The target is the flagellar protein FlgN from Cohnella.

Target sequence: MAIKELFRTMELLQEQHEALIELGEQKREAVVRNEVSRLPELTTKESRLLRLVQEAEQARQKAVAQYCVSKGVAANPGMSMSSLVRLETNVGDKVRLEELGNRLVETVSRLSALNEQNLELLRQAVDFNEFTIGLLTGSEDQDVVYKPPANYNGYGAGARMFDSRA

Starting minibinder: MSFKEELEKYARENGLDPEEFVGQVKAGAEYGNKFIKLMLDPNAPKEQYPEILEEMRRNGLVPALFDQ

Backbone model:
Amino acid sequence: MAIKELFRTMELLQEQHEALIELGEQKREAVVRNEVSRLPELTTKESRLLRLVQEAEQARQKAVAQYCVSKGVAANPGMSMSSLVRLETNVGDKVRLEELGNRLVETVSRLSALNEQNLELLRQAVDFNEFTIGLLTGSEDQDVVYKPPANYNGYGAGARMFDSRA
Amino acid sequence: MSFKEELEKYARENGLDPEEFVGQVKAGAEYGNKFIKLMLDPNAPKEQYPEILEEMRRNGLVPALFDQ
């Protein structure tokens, strides 16, 4: 009973994170192609889905706590996945729990990497002209300021990502 | 037209302040990234999720971007 609810919440989170990845890929495409009119819609869908993720995570934490009690241990909504797997004695459920947990971590990691790439892409797309203008107008070689790492000397890597724009 | 100029044009066409809209697009992406990083950190207290998400709503995913 308690383990079934835990499985349900983990499967829901997996589906939601996969949908977030799809939105993130569409946002990347919109930025690369200068399709700015897509951004409000994509961001709106992302925000709604993030709210649903927060609700599903709360449900997962509740299910973890209820599962702990069903196994005769103190309620711990923050129990780690490895501890949950060790606590479960049914081999089939133990394997499924481990598989769902590993898949979810991998998917959230992919989402995190995609979001970091999108954030950097957006920063360069918005701020590119100011940096380029500085170079073209003969900005003196002052040791006055180091730009954020995303823009400092790493600009060439970002520029290759943008060579298909404009 | 650059991406920034296209954002500014879009803002004007929709009755939004162009500089504010561009800033809000950047801020929204930054808050979204913060939320995802928090989800990944095994040591982060997850009770912060509602507060981070509410901050995103107040600032960033940006009222203009969340046109209902």

Every structure and binding outcome described here comes from prediction, not measurement.

## Trial 1: S2T, F3L, I36F, K46R

Binder S2 hydrogen-bonds to target N129, and F3, in helix 1, nests among target V31, N34, V36, L39, L122, A125 and V126. In helix 2, I36 meets target L111 and S112; in helix 3, K46 grazes target Q61. Together, S2T, F3L, I36F and K46R make for a far worse predicted binder. No reliable pose emerges. Leucine may underfill the F3 pocket, but no single mutation can be blamed.

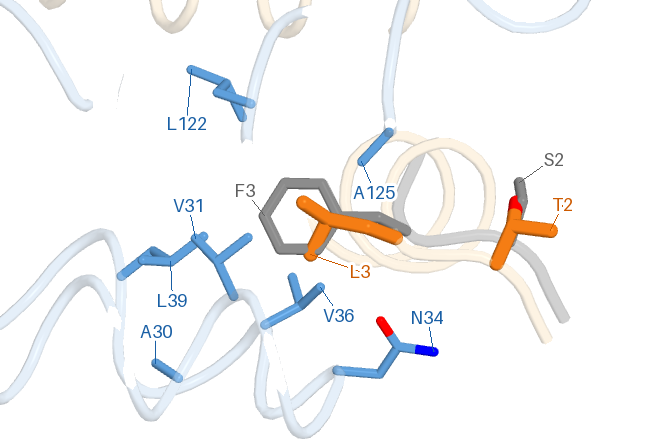
F3L and S2T near target V31, V36 and L122, with old side chains gray, new ones orange and target residues blue. Only one of the repeated predictions is pictured each time, with dashes for its possible hydrogen bonds; the text goes by what most predictions agree on, which may be fewer bonds.

## Trial 2: L7E

Binder L7, in helix 1, rests against target V36. With L7E, predicted binding deteriorates sharply. The binder cannot be placed with confidence, probably because a carboxylate is costly to bury against valine.

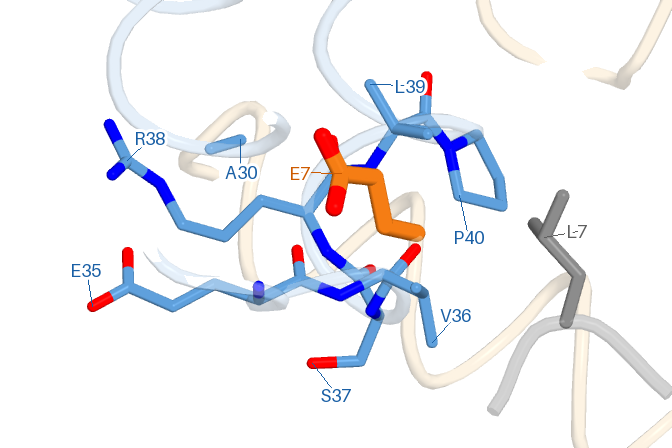
L7E laid onto the earlier pose, near target V36, S37 and L39.

## Trial 3: F21Y, F66W, Q68H

Binder F21, in helix 2, brushes target P40. In the tail, F66 lies on target T43 and T44, while Q68 has no lasting partner. After F21Y, F66W and Q68H, the modelled interface is plausibly as stable as before, and the starting design remains the running best. Y21 still brushes the proline, and neither W66 nor H68 holds a contact, suggesting that the F66 packing contributes little.

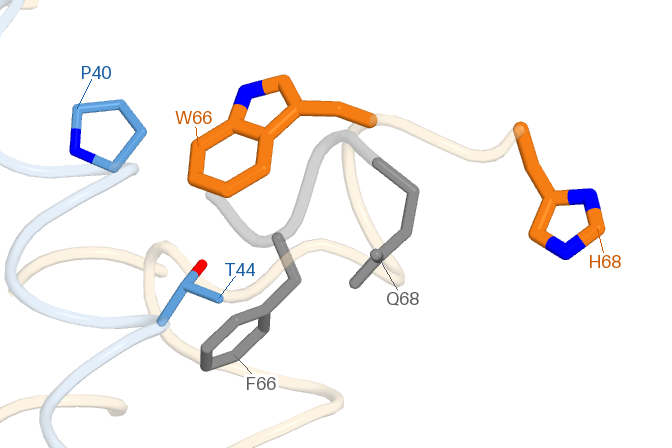
F66W and Q68H with target P40 and T44, the old binder laid onto the new pose.

## Trial 4: K4Q, F21Y, M39Y, L40I

Binder K4 touches target V126 and forms a salt bridge with E130. In helix 2, F21 skims target P40, M39 skims target H17 and V108, and L40 covers target V108, S109 and S112. K4Q, F21Y, M39Y and L40I make for a worse predicted binder. Its pose is uncertain; the missing charge or crowding near target V108 could be responsible.

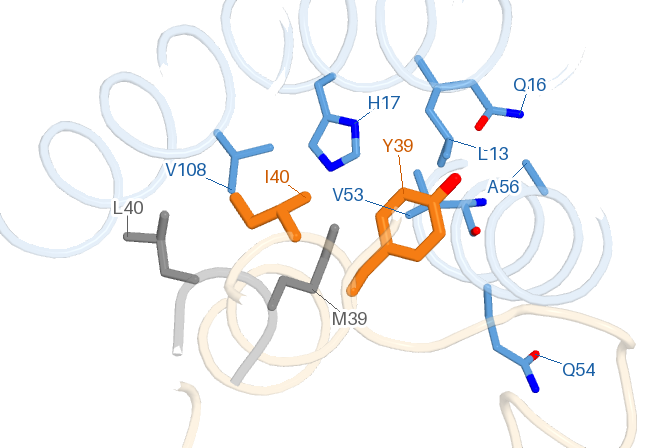
L40I and M39Y laid onto the earlier pose, near target H17, V53 and V108.

## Trial 5: L40F

Binder L40, against target V108, S109 and S112, now changes alone. With L40F, predicted binding holds steady, and the mutation is not kept. F40 retains the first two contacts, while binder N33 gains target N115. The site seems to tolerate a ring without rewarding it.

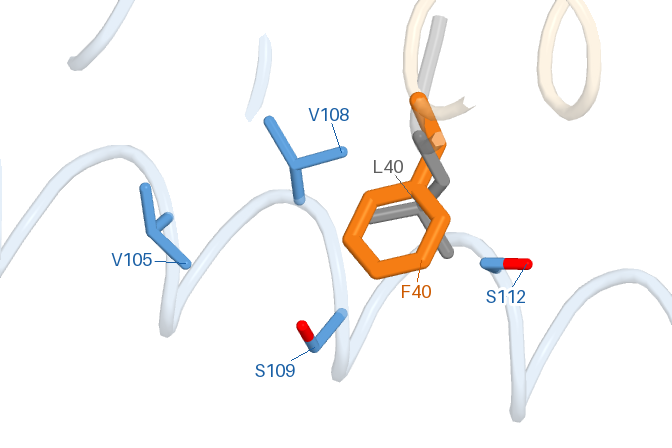
L40F beside target V108, S109 and S112.

## Trial 6: E6R, G28S, V62M

Binder E6, in helix 1, touches target V36; G28 in helix 2 and V62 in the tail lack steady partners. After E6R, G28S and V62M, the modelled interface is plausibly more stable, and this design becomes the running best.

R6 spans target N34 and V36, S28 grazes target T43 and E46, and M62 reaches target S47. Binder K46 settles against target Q61, while binder M1, L40 and F66 lose target N34, S112 and T43, respectively. The longer side chains may fill gaps, though their contributions cannot be separated.

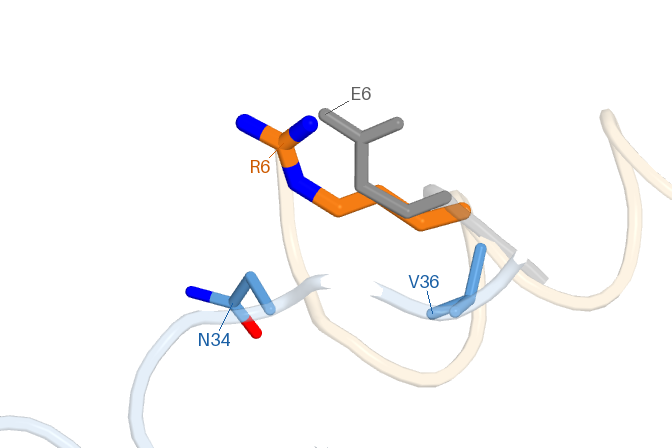
E6R beside target N34 and V36.

## Trial 7: F21K

In the running best, binder F21 sits against target P40. F21K makes for a worse predicted binder. Lysine finds no partner, the pose moves, and binder F3 loses target L122 and V126 while L7 loses target V36. A ring on the proline may brace helix 1, consistent with the tolerance of tyrosine in trial 3.

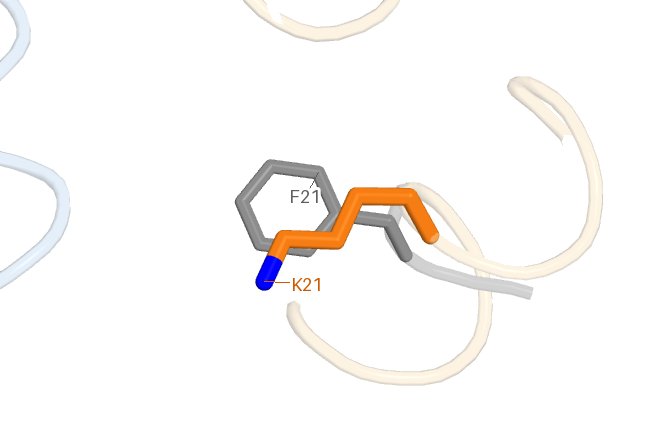
F21K, with the old binder laid onto the new pose.

## Trial 8: E30K

Binder E30, in helix 2, lies on target L119 and forms a salt bridge with R123. The takeaway for E30K is that predicted binding deteriorates greatly. No dependable pose remains, probably because attraction to the arginine becomes repulsion.

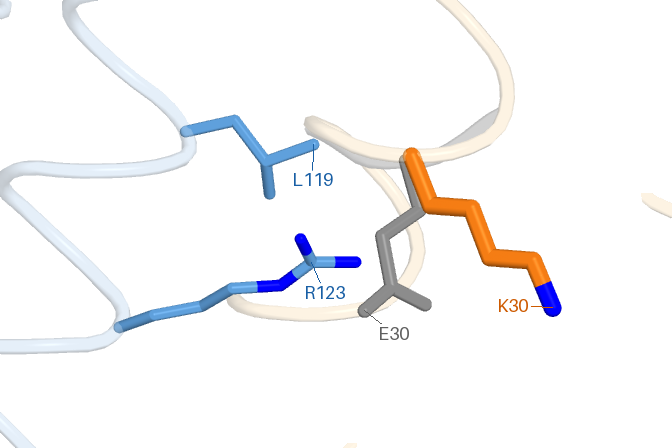
E30K laid onto the earlier pose, beside target L119 and R123.

## Trial 9: F21M, I36M, L65V

Binder F21 contacts target P40, I36 contacts target L50, L111 and S112, and the tail's L65 contacts target R51. After F21M, I36M and L65V, the modelled interface is plausibly less stable. M21 and V65 disengage, and M36 keeps only target L111. New packing by binder L40, Y49 and L53 apparently fails to compensate.

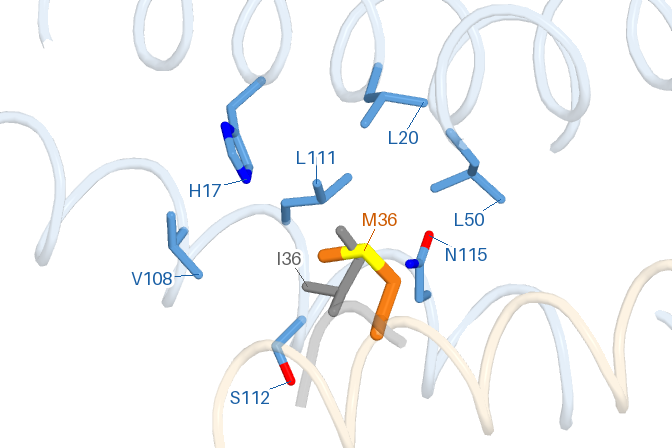
I36M among target L50, L111 and S112.

## Trial 10: S2T, F3L, I36L

Binder S2 now hydrogen-bonds through its backbone to target E130, F3 fills its hydrophobic pocket, and I36 meets target L50, L111 and S112. S2T, F3L and I36L make for a much worse predicted binder. No pose is convincing. Suspicion falls on the mutations shared with trial 1, although both trials also replace I36.

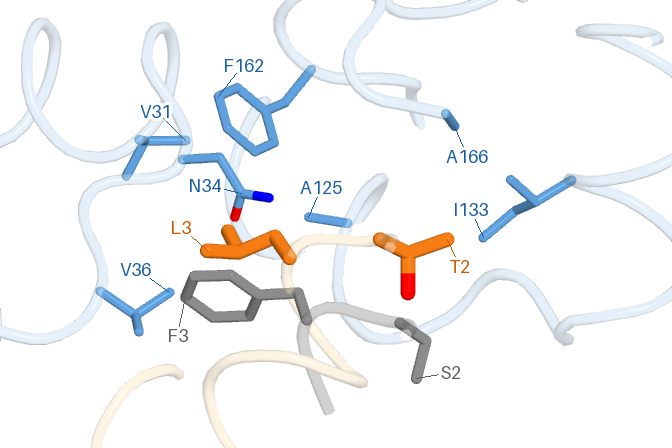
F3L and S2T near target V31, V36 and A125.

## Trial 11: L65D

In the binder's tail, L65 leans on target R51. With L65D, predicted binding improves greatly, giving a new running best. D65 forms a salt bridge with target R48, and the pose shifts, bringing binder L53 onto target L50 and R51, and binder M56 onto target L50. An acid probably suits this arginine-rich patch better than leucine or valine does.

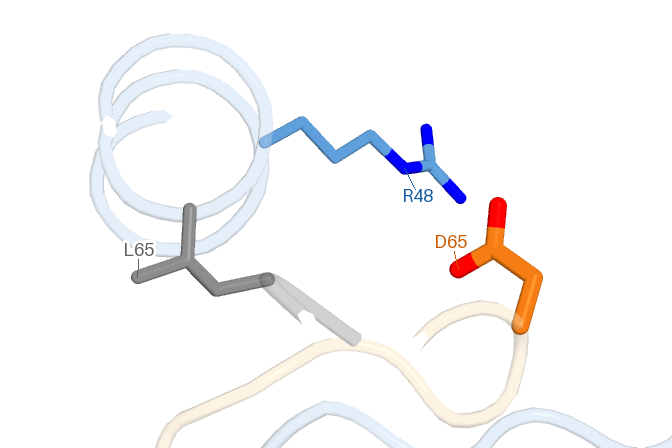
L65D with target R48, the old binder laid onto the new pose.

## Trial 12: F3L, A29I, M62V

Binder F3 occupies its pocket, A29 in helix 2 grazes target L119 and L122, and M62 touches target S47. After F3L, A29I and M62V, the modelled interface is plausibly far less stable. The pose is unresolved. F3L again accompanies a large loss, suggesting that the pocket needs the ring, though the mutation is not tested alone.

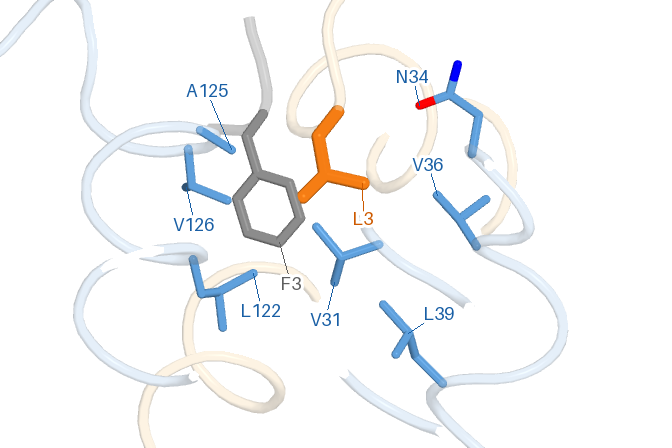
F3L among target V31, V36, L39, L122 and V126.

## Trial 13: F66Y

Binder F66 now lies against target R48 and R51. F66Y leaves predicted binding essentially unchanged and is not carried forward. The pose moves, and Y66 keeps only target R51. The added hydroxyl appears to offer little.

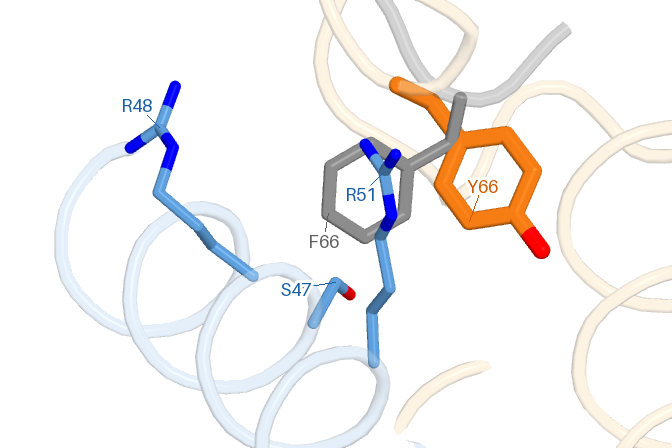
F66Y beside target S47, R48 and R51.

## Trial 14: E20Q, K46R, L53R

Binder E20 touches target A157. In helix 3, K46 meets target Q61, and L53 covers target L50, R51 and Q54. With E20Q, K46R and L53R, predicted binding deteriorates severely. In a shifted pose, Q20 disengages, while R46 and R53 hydrogen-bond to target Q61 and Q54, respectively. Binder positions 53 and 56 both lose target L50. Lost hydrophobic packing and a positive charge near target R51 may outweigh the new bonds.

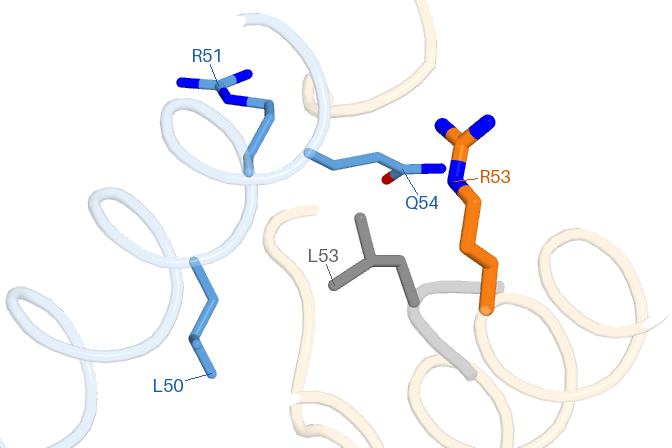
L53R beside target L50, R51 and Q54.

## Trial 15: K37E

Binder K37, in helix 2, forms a salt bridge with target E116. After K37E, the modelled interface is plausibly much less stable. E37 holds no contact and the binder shifts. As in trial 8, reversing a paired charge probably creates repulsion.

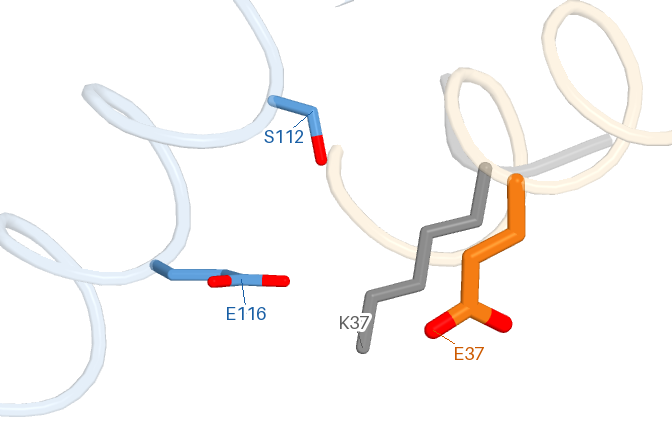
K37E near target S112 and E116.

## Trial 16: E20W, N33K, L61K

In binder helix 2, E20 touches target A157, and N33 meets target N115 and E116. The tail's L61 contacts target F162 and hydrogen-bonds through its backbone to target S47. E20W, N33K and L61K make for a far worse predicted binder. The pose changes: W20 takes over target P40 from binder F21, neither new lysine engages, and binder K37 loses its packing against target E116. The lysines may fit these sites poorly, or tryptophan may displace the helix.

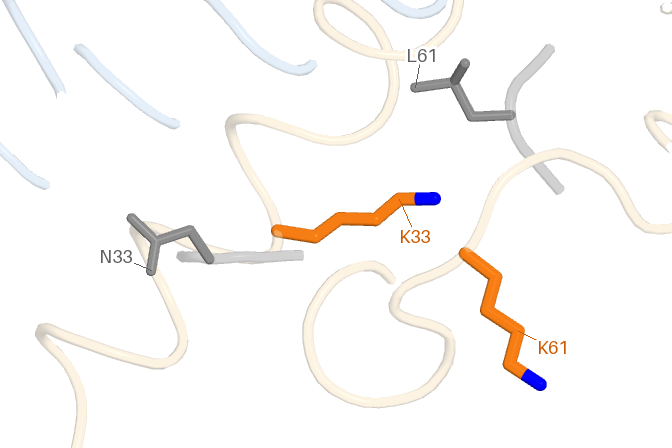
N33K and L61K, with the old binder laid onto the new pose.

## Trial 17: G32S, N33T, Y49L, F66D

In binder helix 2, G32 grazes target L50 and N115, and N33 meets target N115 and E116. Y49, in helix 3, rests on target Q54 and E57, and F66 on target R48 and R51. With G32S, N33T, Y49L and F66D, predicted binding improves greatly, and all four are kept.

S32 hydrogen-bonds to target E46, while T33 bonds to the backbone of target N115 and touches L119. L49 retains target E57, D66 only brushes target R48, and binder P50 and M62 gain target Q54 and R51, respectively. The new hydrogen bonds and a more acidic tail are likely contributors, but neither is isolated.

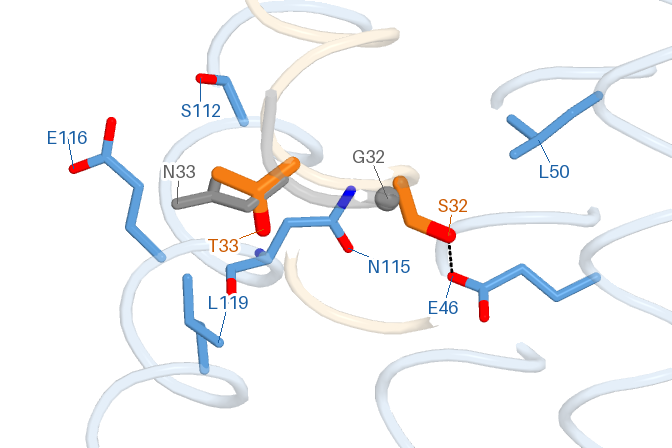
N33T and G32S among target E46, N115 and L119.

## What FlgN wants from a binder

The overall best design carries E6R, G28S, G32S, N33T, Y49L, V62M, L65D and F66D, and is predicted to bind far better than the start.

Final sequence: MSFKERLEKYARENGLDPEEFVGQVKASAEYSTKFIKLMLDPNAPKEQLPEILEEMRRNGLMPADDDQ

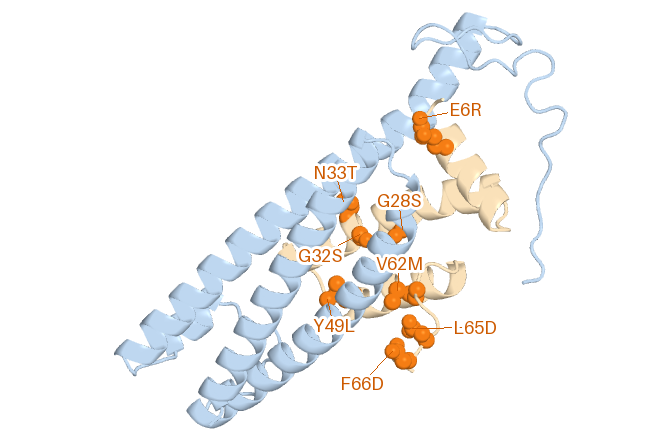
The final complex, with the target pale blue, the binder pale orange and side chains that differ from the start as orange spheres.

The predictions favor hydrophobic anchors on the binder: phenylalanine at 3 in the pocket lined by target V31, L39, L122 and V126, leucine at 7 against target V36, and an aromatic ring at 21 on target P40. Binder F35, L53 and M56 cover target L50, while I36 and L40 lie along target V108 to S112.

They also favor matched charges, with binder E30 facing target R123, binder K37 facing target E116, and an acidic tail near target R48 and R51. The tail's overall charge may matter more than any one pair, since the final model shows binder D67 bridging to target R51 and no longer shows the D65 bridge. Small hydroxyl side chains at binder 32 and 33 appear suitable, though the evidence comes from combined mutations.

The predictions argue against reversing charge at binder 30 or 37 and against introducing it at 7 or 21. Less certainly, they disfavor shrinking F3, replacing I36, or placing long basic side chains at 33, 53 and 61.